Scientist: How does a nanobody grip a site where hydrophobic side chains lie right beside charged ones? It has to cover the greasy surface without leaving buried polar groups short of partners. Our target is a DUF6894 domain-containing protein from Bradyrhizobium.

The target sequence: MPRFHFHIMDGTDLFDRDGLQLPDVAAAKLEAIRLAGAVLSESRAGSIWQDQPWQMIVNDDPTPNTGLAHFTLTLTVRGSEAPTAT

The starting nanobody: QGQLVESGGGLVQPGGSLRLSCADAGDIFNIYTMAWYRQAPGKERELVARIYLSGSTDYADFVKGRFTISRDNAKSTLYLQMNSLKPEDTAMYYCARGRGVYSADPRFYYWGQGTRVTVSA

Computed backbone of the complex, before any changes:
């Protein structure tokens, strides 16, 4: 099974040195979504509320910029409604 | 070594239950792979259960249906609920922390001191 590394690029940057064996890229995309939700829920979501994008790079290398990326997951928040002060 | 502190071990009758806890006082607990291992006298340390931040888990075959690993990241605490305990579950139980969000190689784990579980009639 291929090994995927899930690198979190949120200013403090968390490199996934060990990675996870998954059958294919489709499985890696599902895992990336689960991991992103868990990381953001655990109080690491502050940057996306401050107009800073949160990124996850998924590649086949222990470092985020050395191998070919299979995909990048980018999360941004756009306010569609602000409190109306009157 | 990290500051992993196990508790909840003890003596229990066959068929009984115990809940092990592991507290991590000093590190980024909530992003790391966590695991429970055990070691009986004269045997090698073996995986019991592993949990990733994503909520995915791995269980050893001997555990199926009896033990449940869980984590409470707000309290920086790892749990192992052990039900239907058998005499062969008698061992020292160790909490372990990986070095990243996905860590399956125990050579790079941080280990606690262990808590003893004894299952006897």
């Amino acid at each position: 099974m291929p090994r995927f590394h899930f690198h979190i690029m949120d200013g403090t940057d968390l490199f996934d040195r060990d990675g996870l064996q998954l059958p294919d890229v489709a499985a890696a995309k599902l895992e990336a979504i689960r991991l992103a939700g868990a990381v953001l829920s655990e109080s690491r979501a502050g940057s996306i509320w401050q107009d800073q994008p949160w990124q996850m790079i998924v590649n086949d290398d222990p470092t985020p910029n050395t191998g070919l990326a299979h995909f990048t997951l980018t999360l941004t928040v756009r306010g569609s409604e602000a409190p109306t002060a009157t | 070594q990290g500051q992993l502190v196990e508790s909840g071990g003890g003596l229990v009758q066959p068929g009984g239950s115990l809940r092990l806890s592991c507290a991590d006082a000093g590190d980024i607990f909530n992003i790391y792979t966590m695991a429970w291992y055990r070691q009986a006298p004269g045997k090698e340390r073996e995986l019991v259960a592993r949990i990733y931040l994503s909520g995915s888990t791995d269980y050893a075959d001997f555990v199926k249906g009896r033990f449940t690993i869980s984590r409470d990241n707000a309290k920086s605490t790892l749990y192992l609920q052990m039900n239907s305990l058998k005499p062969e579950d008698t061992a020292m139980y160790y909490c372990a922390r990986g070095r990243g969000v996905y860590s399956a190689d125990p050579r790079f784990y941080y280990w606690g001191q262990g808590t003893r579980v004894t299952v006897s009639a």

Colleague: The structures and effects on binding all come from computation, so they may be mistaken. Numbering runs sequentially along each chain, with no antibody scheme. The site combines helical target residues, including E31, L35 and V39, with F6 on a strand and a loop containing D16, D18 and L20. Each variant is compared with the parent sequence, meaning the best design so far.

Scientist: What does A104Q in the binder's CDR3 do?

Colleague: It is strongly favored by the calculation. Alanine has no steady contact with the target. Glutamine hydrogen bonds to target R3 and to the backbone of target G19, while its own backbone bonds to target D18. Its length and terminal amide probably let it reach polar partners that a methyl group cannot use. Q104 joins the parent sequence.

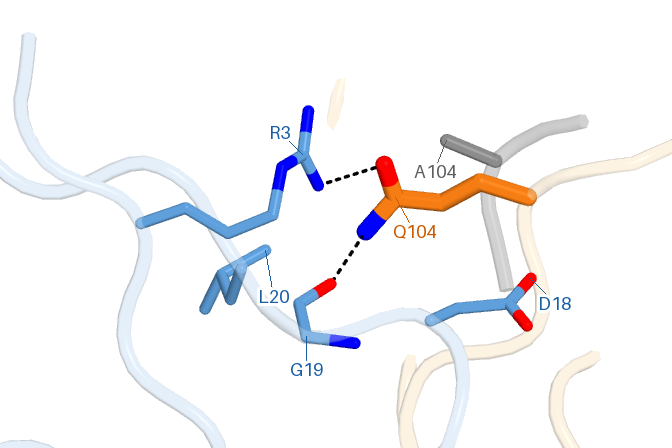
A104Q, with the old side chain in gray, the new one in orange, and target R3, D18, G19 and L20 in blue. These views use one predicted model apiece and draw its polar contacts as dashes; the description keeps to bonds found in a majority of the models.

Scientist: And Y102F, in the same loop?

Colleague: That variant is a far poorer predicted binder. Both rings lie against target F6, D16, L20, E31 and L35, but only tyrosine hydrogen bonds to E31. Since the substitution removes just the hydroxyl, that bond appears to matter greatly, perhaps because covering a carboxylate is costly without a donor to satisfy it. Tyrosine stays.

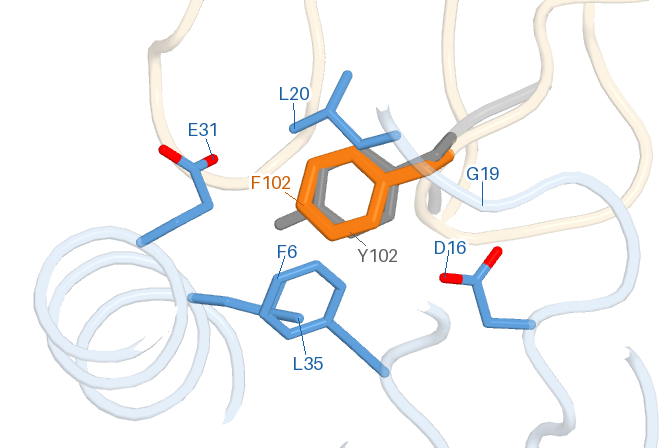
Y102F among target F6, D16, G19, L20, E31 and L35.

Scientist: How does S56R in CDR2 fare?

Colleague: It is expected to leave affinity about the same. Serine hydrogen bonds to target E31, whereas arginine makes a salt bridge with it and rests against both E31 and target L20. Arginine also comes close to target R34, and repulsion between those positive charges may cancel the gain. The parent sequence keeps S56.

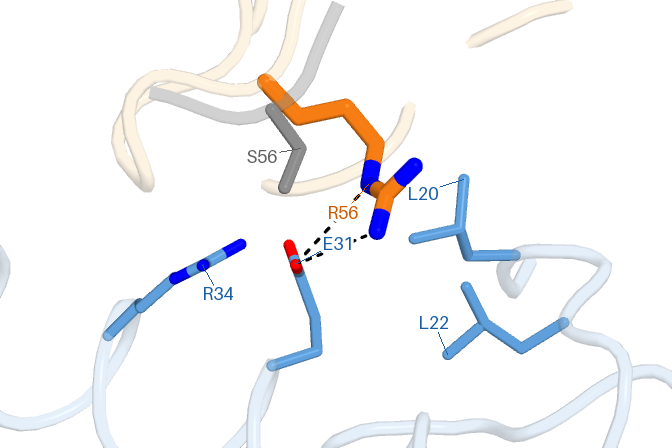
S56R with target L20, L22, E31 and R34.

Scientist: What about Q104S?

Colleague: By the model, it is less likely to bind. Serine only grazes target R3 and D18, and glutamine's hydrogen bonds disappear, so a polar group on a short side chain seems insufficient. Elsewhere, binder I31 meets target L14, and binder R99 gains a salt bridge to target D18 while nearing the like-charged target R17. Those changes evidently don't make up the loss, and Q104 remains.

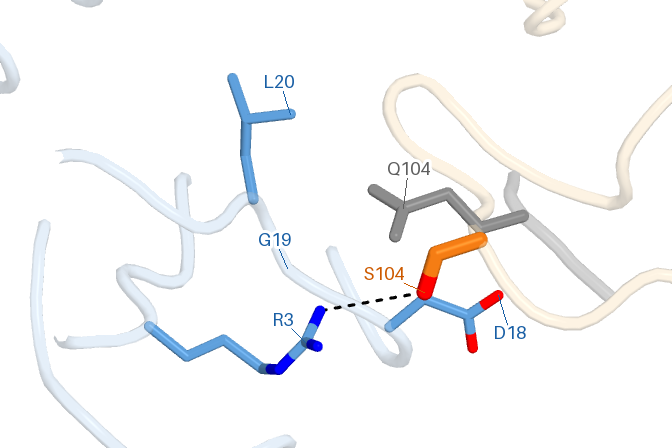
Q104S beside target R3, D18, G19 and L20.

Scientist: What happens with Y102W?

Colleague: The calculation heavily disfavors it. The model finds no reliable bound arrangement, so there are no new contacts to interpret. I would infer that the larger indole cannot reproduce tyrosine's fit against target F6, L20 and L35 while also placing a donor at target E31. The substitution is dropped.

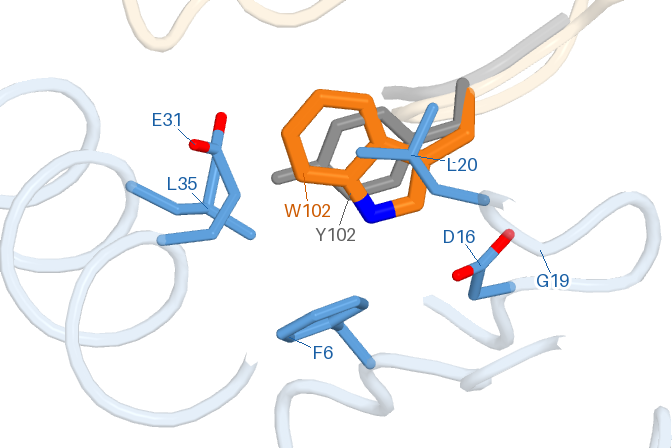
Y102W with target F6, D16, G19, L20, E31 and L35.

Scientist: And Q104L?

Colleague: That is expected to reduce affinity. Leucine preserves the bond from its backbone to target D18, but its hydrocarbon side chain cannot hydrogen bond to target R3 or G19. It is roughly glutamine's size, which suggests that the amide contributes something bulk alone does not. Glutamine is retained.

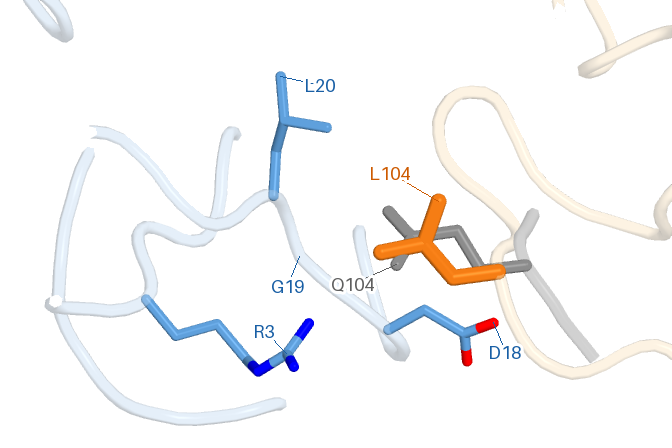
Q104L near target R3, D18, G19 and L20.

Scientist: How about V101L, also in CDR3?

Colleague: This variant is a better predicted binder. Valine touches target D16 and L35, and leucine keeps only the L35 contact in this comparison, so the contacts don't readily explain the improvement. The longer side chain may sit more comfortably on the hydrophobic surface, but that is conjecture. L101 is carried forward alongside Q104.

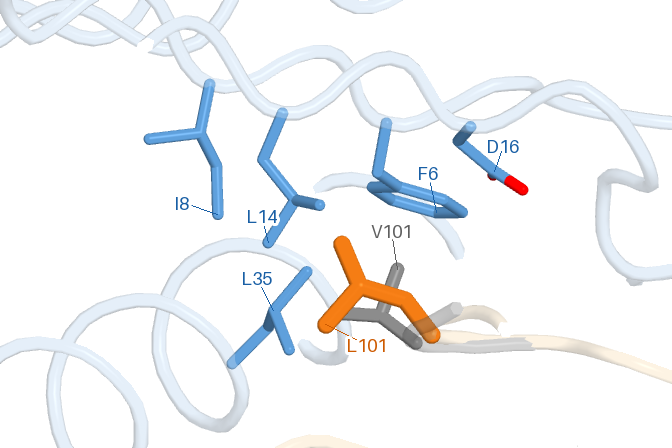
V101L with target F6, I8, L14, D16 and L35.

Scientist: What does L101F do from there?

Colleague: The calculation has no real preference between them. Phenylalanine keeps leucine's contact with target L35 and extends to target I8 and V39. There seems to be room for a ring, but touching more hydrophobic residues brings no predicted benefit. Leucine stays in the parent sequence.

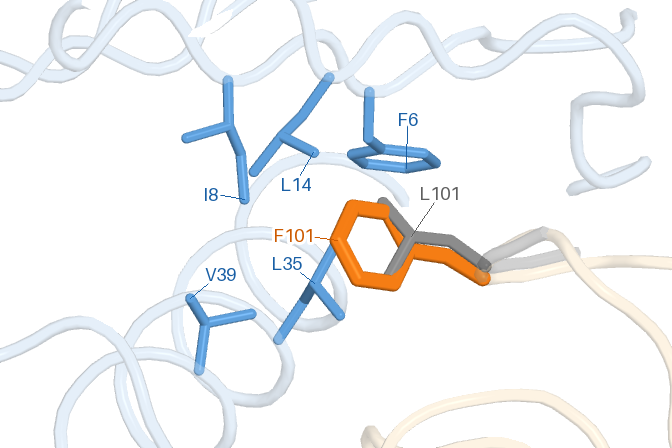
L101F with target F6, I8, L14, L35 and V39.

Scientist: Over in CDR1, what about F29D?

Colleague: It is expected to enhance affinity. Phenylalanine leans against target R44, while aspartate has no persistent target contact, so no new direct interaction accounts for the result. A negative charge may suit the neighborhood of that arginine, or the loop may settle differently without the ring. D29 enters the parent sequence.

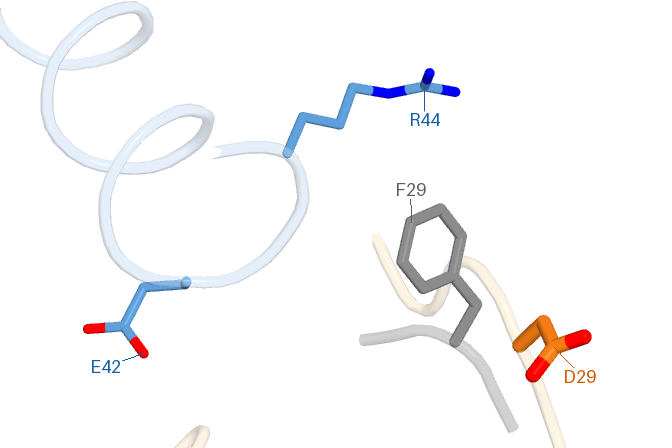
F29D with target E42 and R44.

Scientist: And Y32F, in that same loop?

Colleague: The model finds it about as likely to bind as the parent sequence. Tyrosine makes no lasting contact, and phenylalanine picks up one with target L14. The two nonpolar groups are compatible, but their meeting apparently adds little, and Y32 is kept.

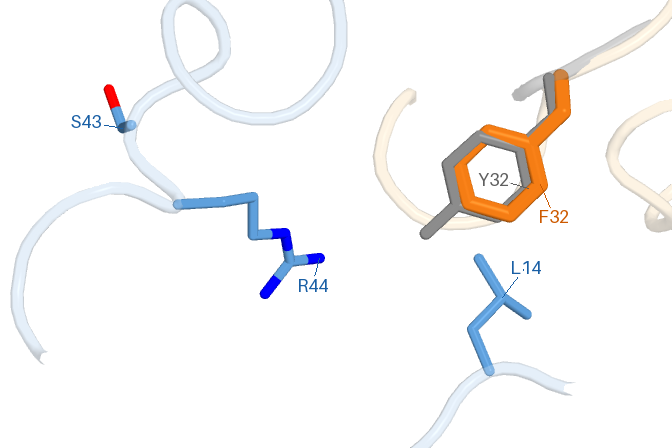
Y32F with target L14, S43 and R44.

Scientist: What is the effect of L53R in CDR2?

Colleague: It makes a much poorer predicted binder. Leucine nestles against A38 and V39 on the target helix, and with arginine the model cannot place the nanobody with confidence. A long, charged side chain is probably a bad match for that small nonpolar patch, where it would shed water for little return. L53 stays.

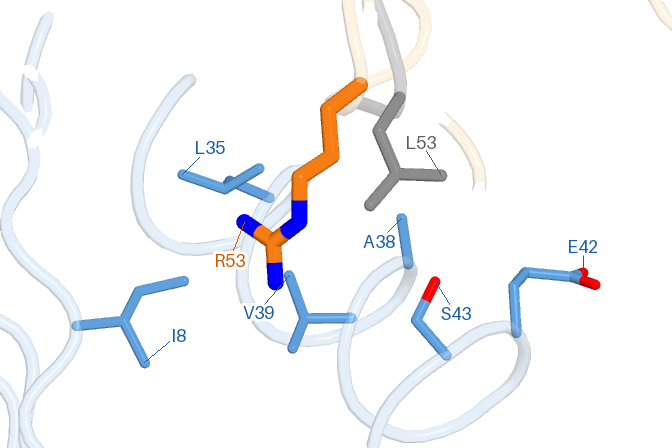
L53R laid onto the parent sequence's pose, with target I8, L35, A38, V39, E42 and S43.

Scientist: Back in CDR3, how does S103Y fare?

Colleague: By the model, it is far less likely to bind. Serine only brushes target D18, yet the tyrosine variant has no dependable bound structure. That faint contact doesn't explain so large an effect. Position 103 lies between binder Y102 and Q104, so a bulky ring may crowd the target loop or displace those neighbors. Serine is retained.

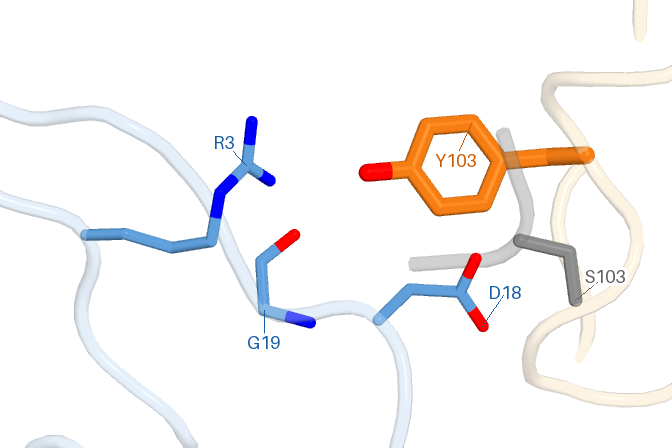
S103Y overlaid on the parent sequence's pose, with target R3, D18 and G19.

Scientist: What about S54K in CDR2?

Colleague: It is expected to reduce affinity sharply. Serine hydrogen bonds to target E31 and fits against target R34 and L35, whereas the lysine variant's placement is uncertain. Lysine could in principle pair with E31, but it is probably too long for a spot so near the helix, and R34 may repel it. The parent sequence keeps S54.

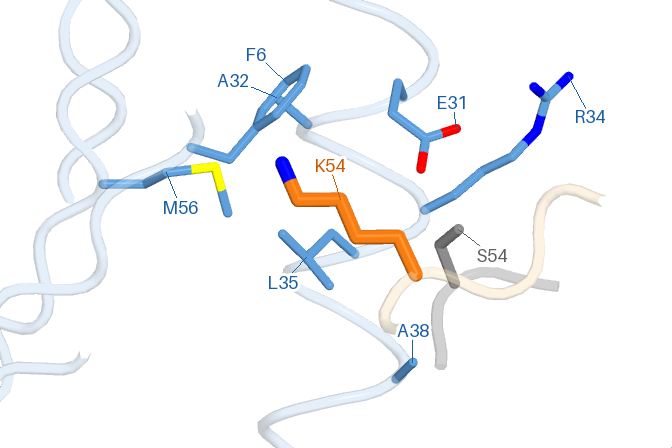
S54K laid onto the parent sequence's pose, with target F6, E31, A32, R34, L35, A38 and M56.

Scientist: And Q104V?

Colleague: That is strongly disfavored by the calculation. Valine keeps the backbone bond to target D18 but loses the bonds to target R3 and G19. Meanwhile binder L53 gains contact with target L35, and binder R99 approaches the positive target R17. Leucine at 104 loses the same bonds at a smaller cost, so valine's branching next to the backbone may be an added burden. Q104 stays.

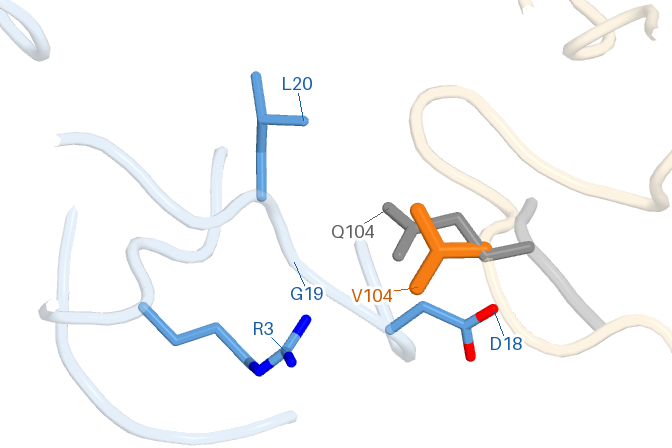
Q104V beside target R3, D18, G19 and L20.

Scientist: What does S103T do?

Colleague: It gives a comparable predicted binder. Threonine, like serine, just skims target D18. Binder Q104 loses its backbone bond to D18 with little apparent cost, which fits the idea that its side-chain bonds matter more. An extra methyl group seems tolerable at 103, but it is not carried forward.

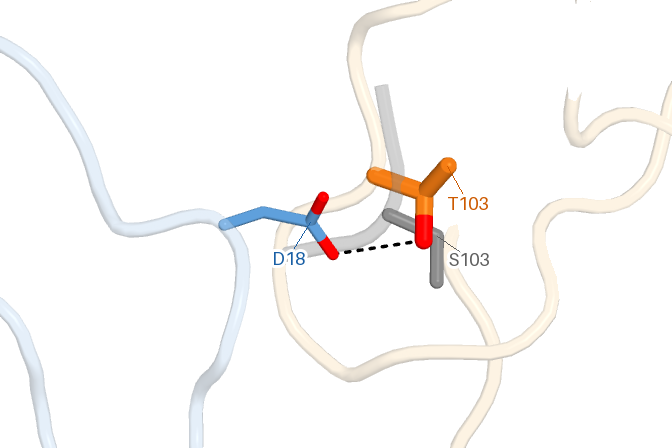
S103T next to target D18.

Scientist: How about Y102L?

Colleague: The model rates it much less likely to bind. No trustworthy complex emerges, so any explanation rests on what tyrosine provides: a flat ring against target F6, D16, L20, E31 and L35, and a hydroxyl for E31. Leucine offers neither, and hydrophobicity alone appears inadequate. Y102 remains.

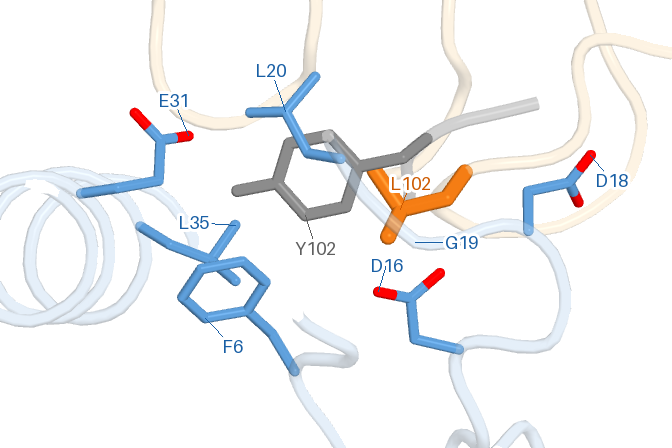
Y102L overlaid on the parent sequence's pose, with target F6, D16, D18, G19, L20, E31 and L35.

Scientist: Which design comes out on top?

Colleague: The one combining A104Q, V101L and F29D. It is a far better predicted binder than the starting nanobody, and its interface is modelled with confidence.

Its sequence: QGQLVESGGGLVQPGGSLRLSCADAGDIDNIYTMAWYRQAPGKERELVARIYLSGSTDYADFVKGRFTISRDNAKSTLYLQMNSLKPEDTAMYYCARGRGLYSQDPRFYYWGQGTRVTVSA

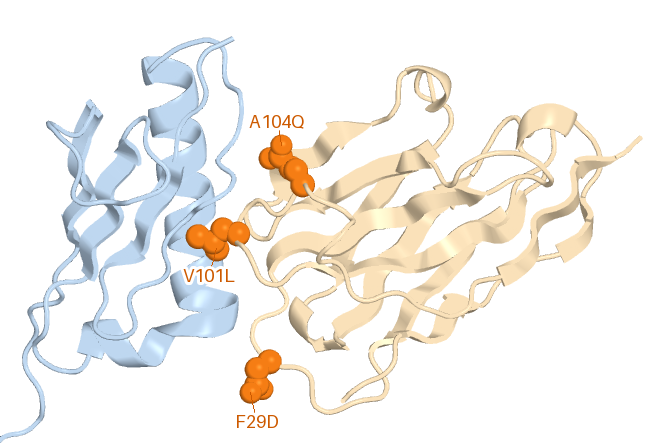
The final complex, with the target in pale blue, the binder in pale orange, and the side chains changed by F29D, V101L and A104Q as orange spheres.

Scientist: So what does this target want from a binder?

Colleague: The predictions favor hydrophobic cover combined with well-placed neutral hydrogen-bonding groups. In CDR3, that means tyrosine at 102, with its ring against the target and its hydroxyl on target E31, and glutamine at 104, reaching target R3 and the G19 backbone. At 101, leucine is favored over valine and touches target I8 and L35 in the final model, with phenylalanine doing about as well.

In CDR2, the predictions favor leucine at 53 against target A38 and V39, and a small polar serine at 54 bonding to target E31. Binder S56 also bonds to E31, though arginine is tolerated there. Binder Y52 and framework N73 rest on target L20 and E42 respectively, but no variant tests them. In CDR1, aspartate is favored over phenylalanine at 29, for unclear reasons.

The calculations argue against long positive side chains at 53 or 54, a bulky ring at 103, and giving up either the phenol at 102 or the amide at 104, even for a side chain of similar size.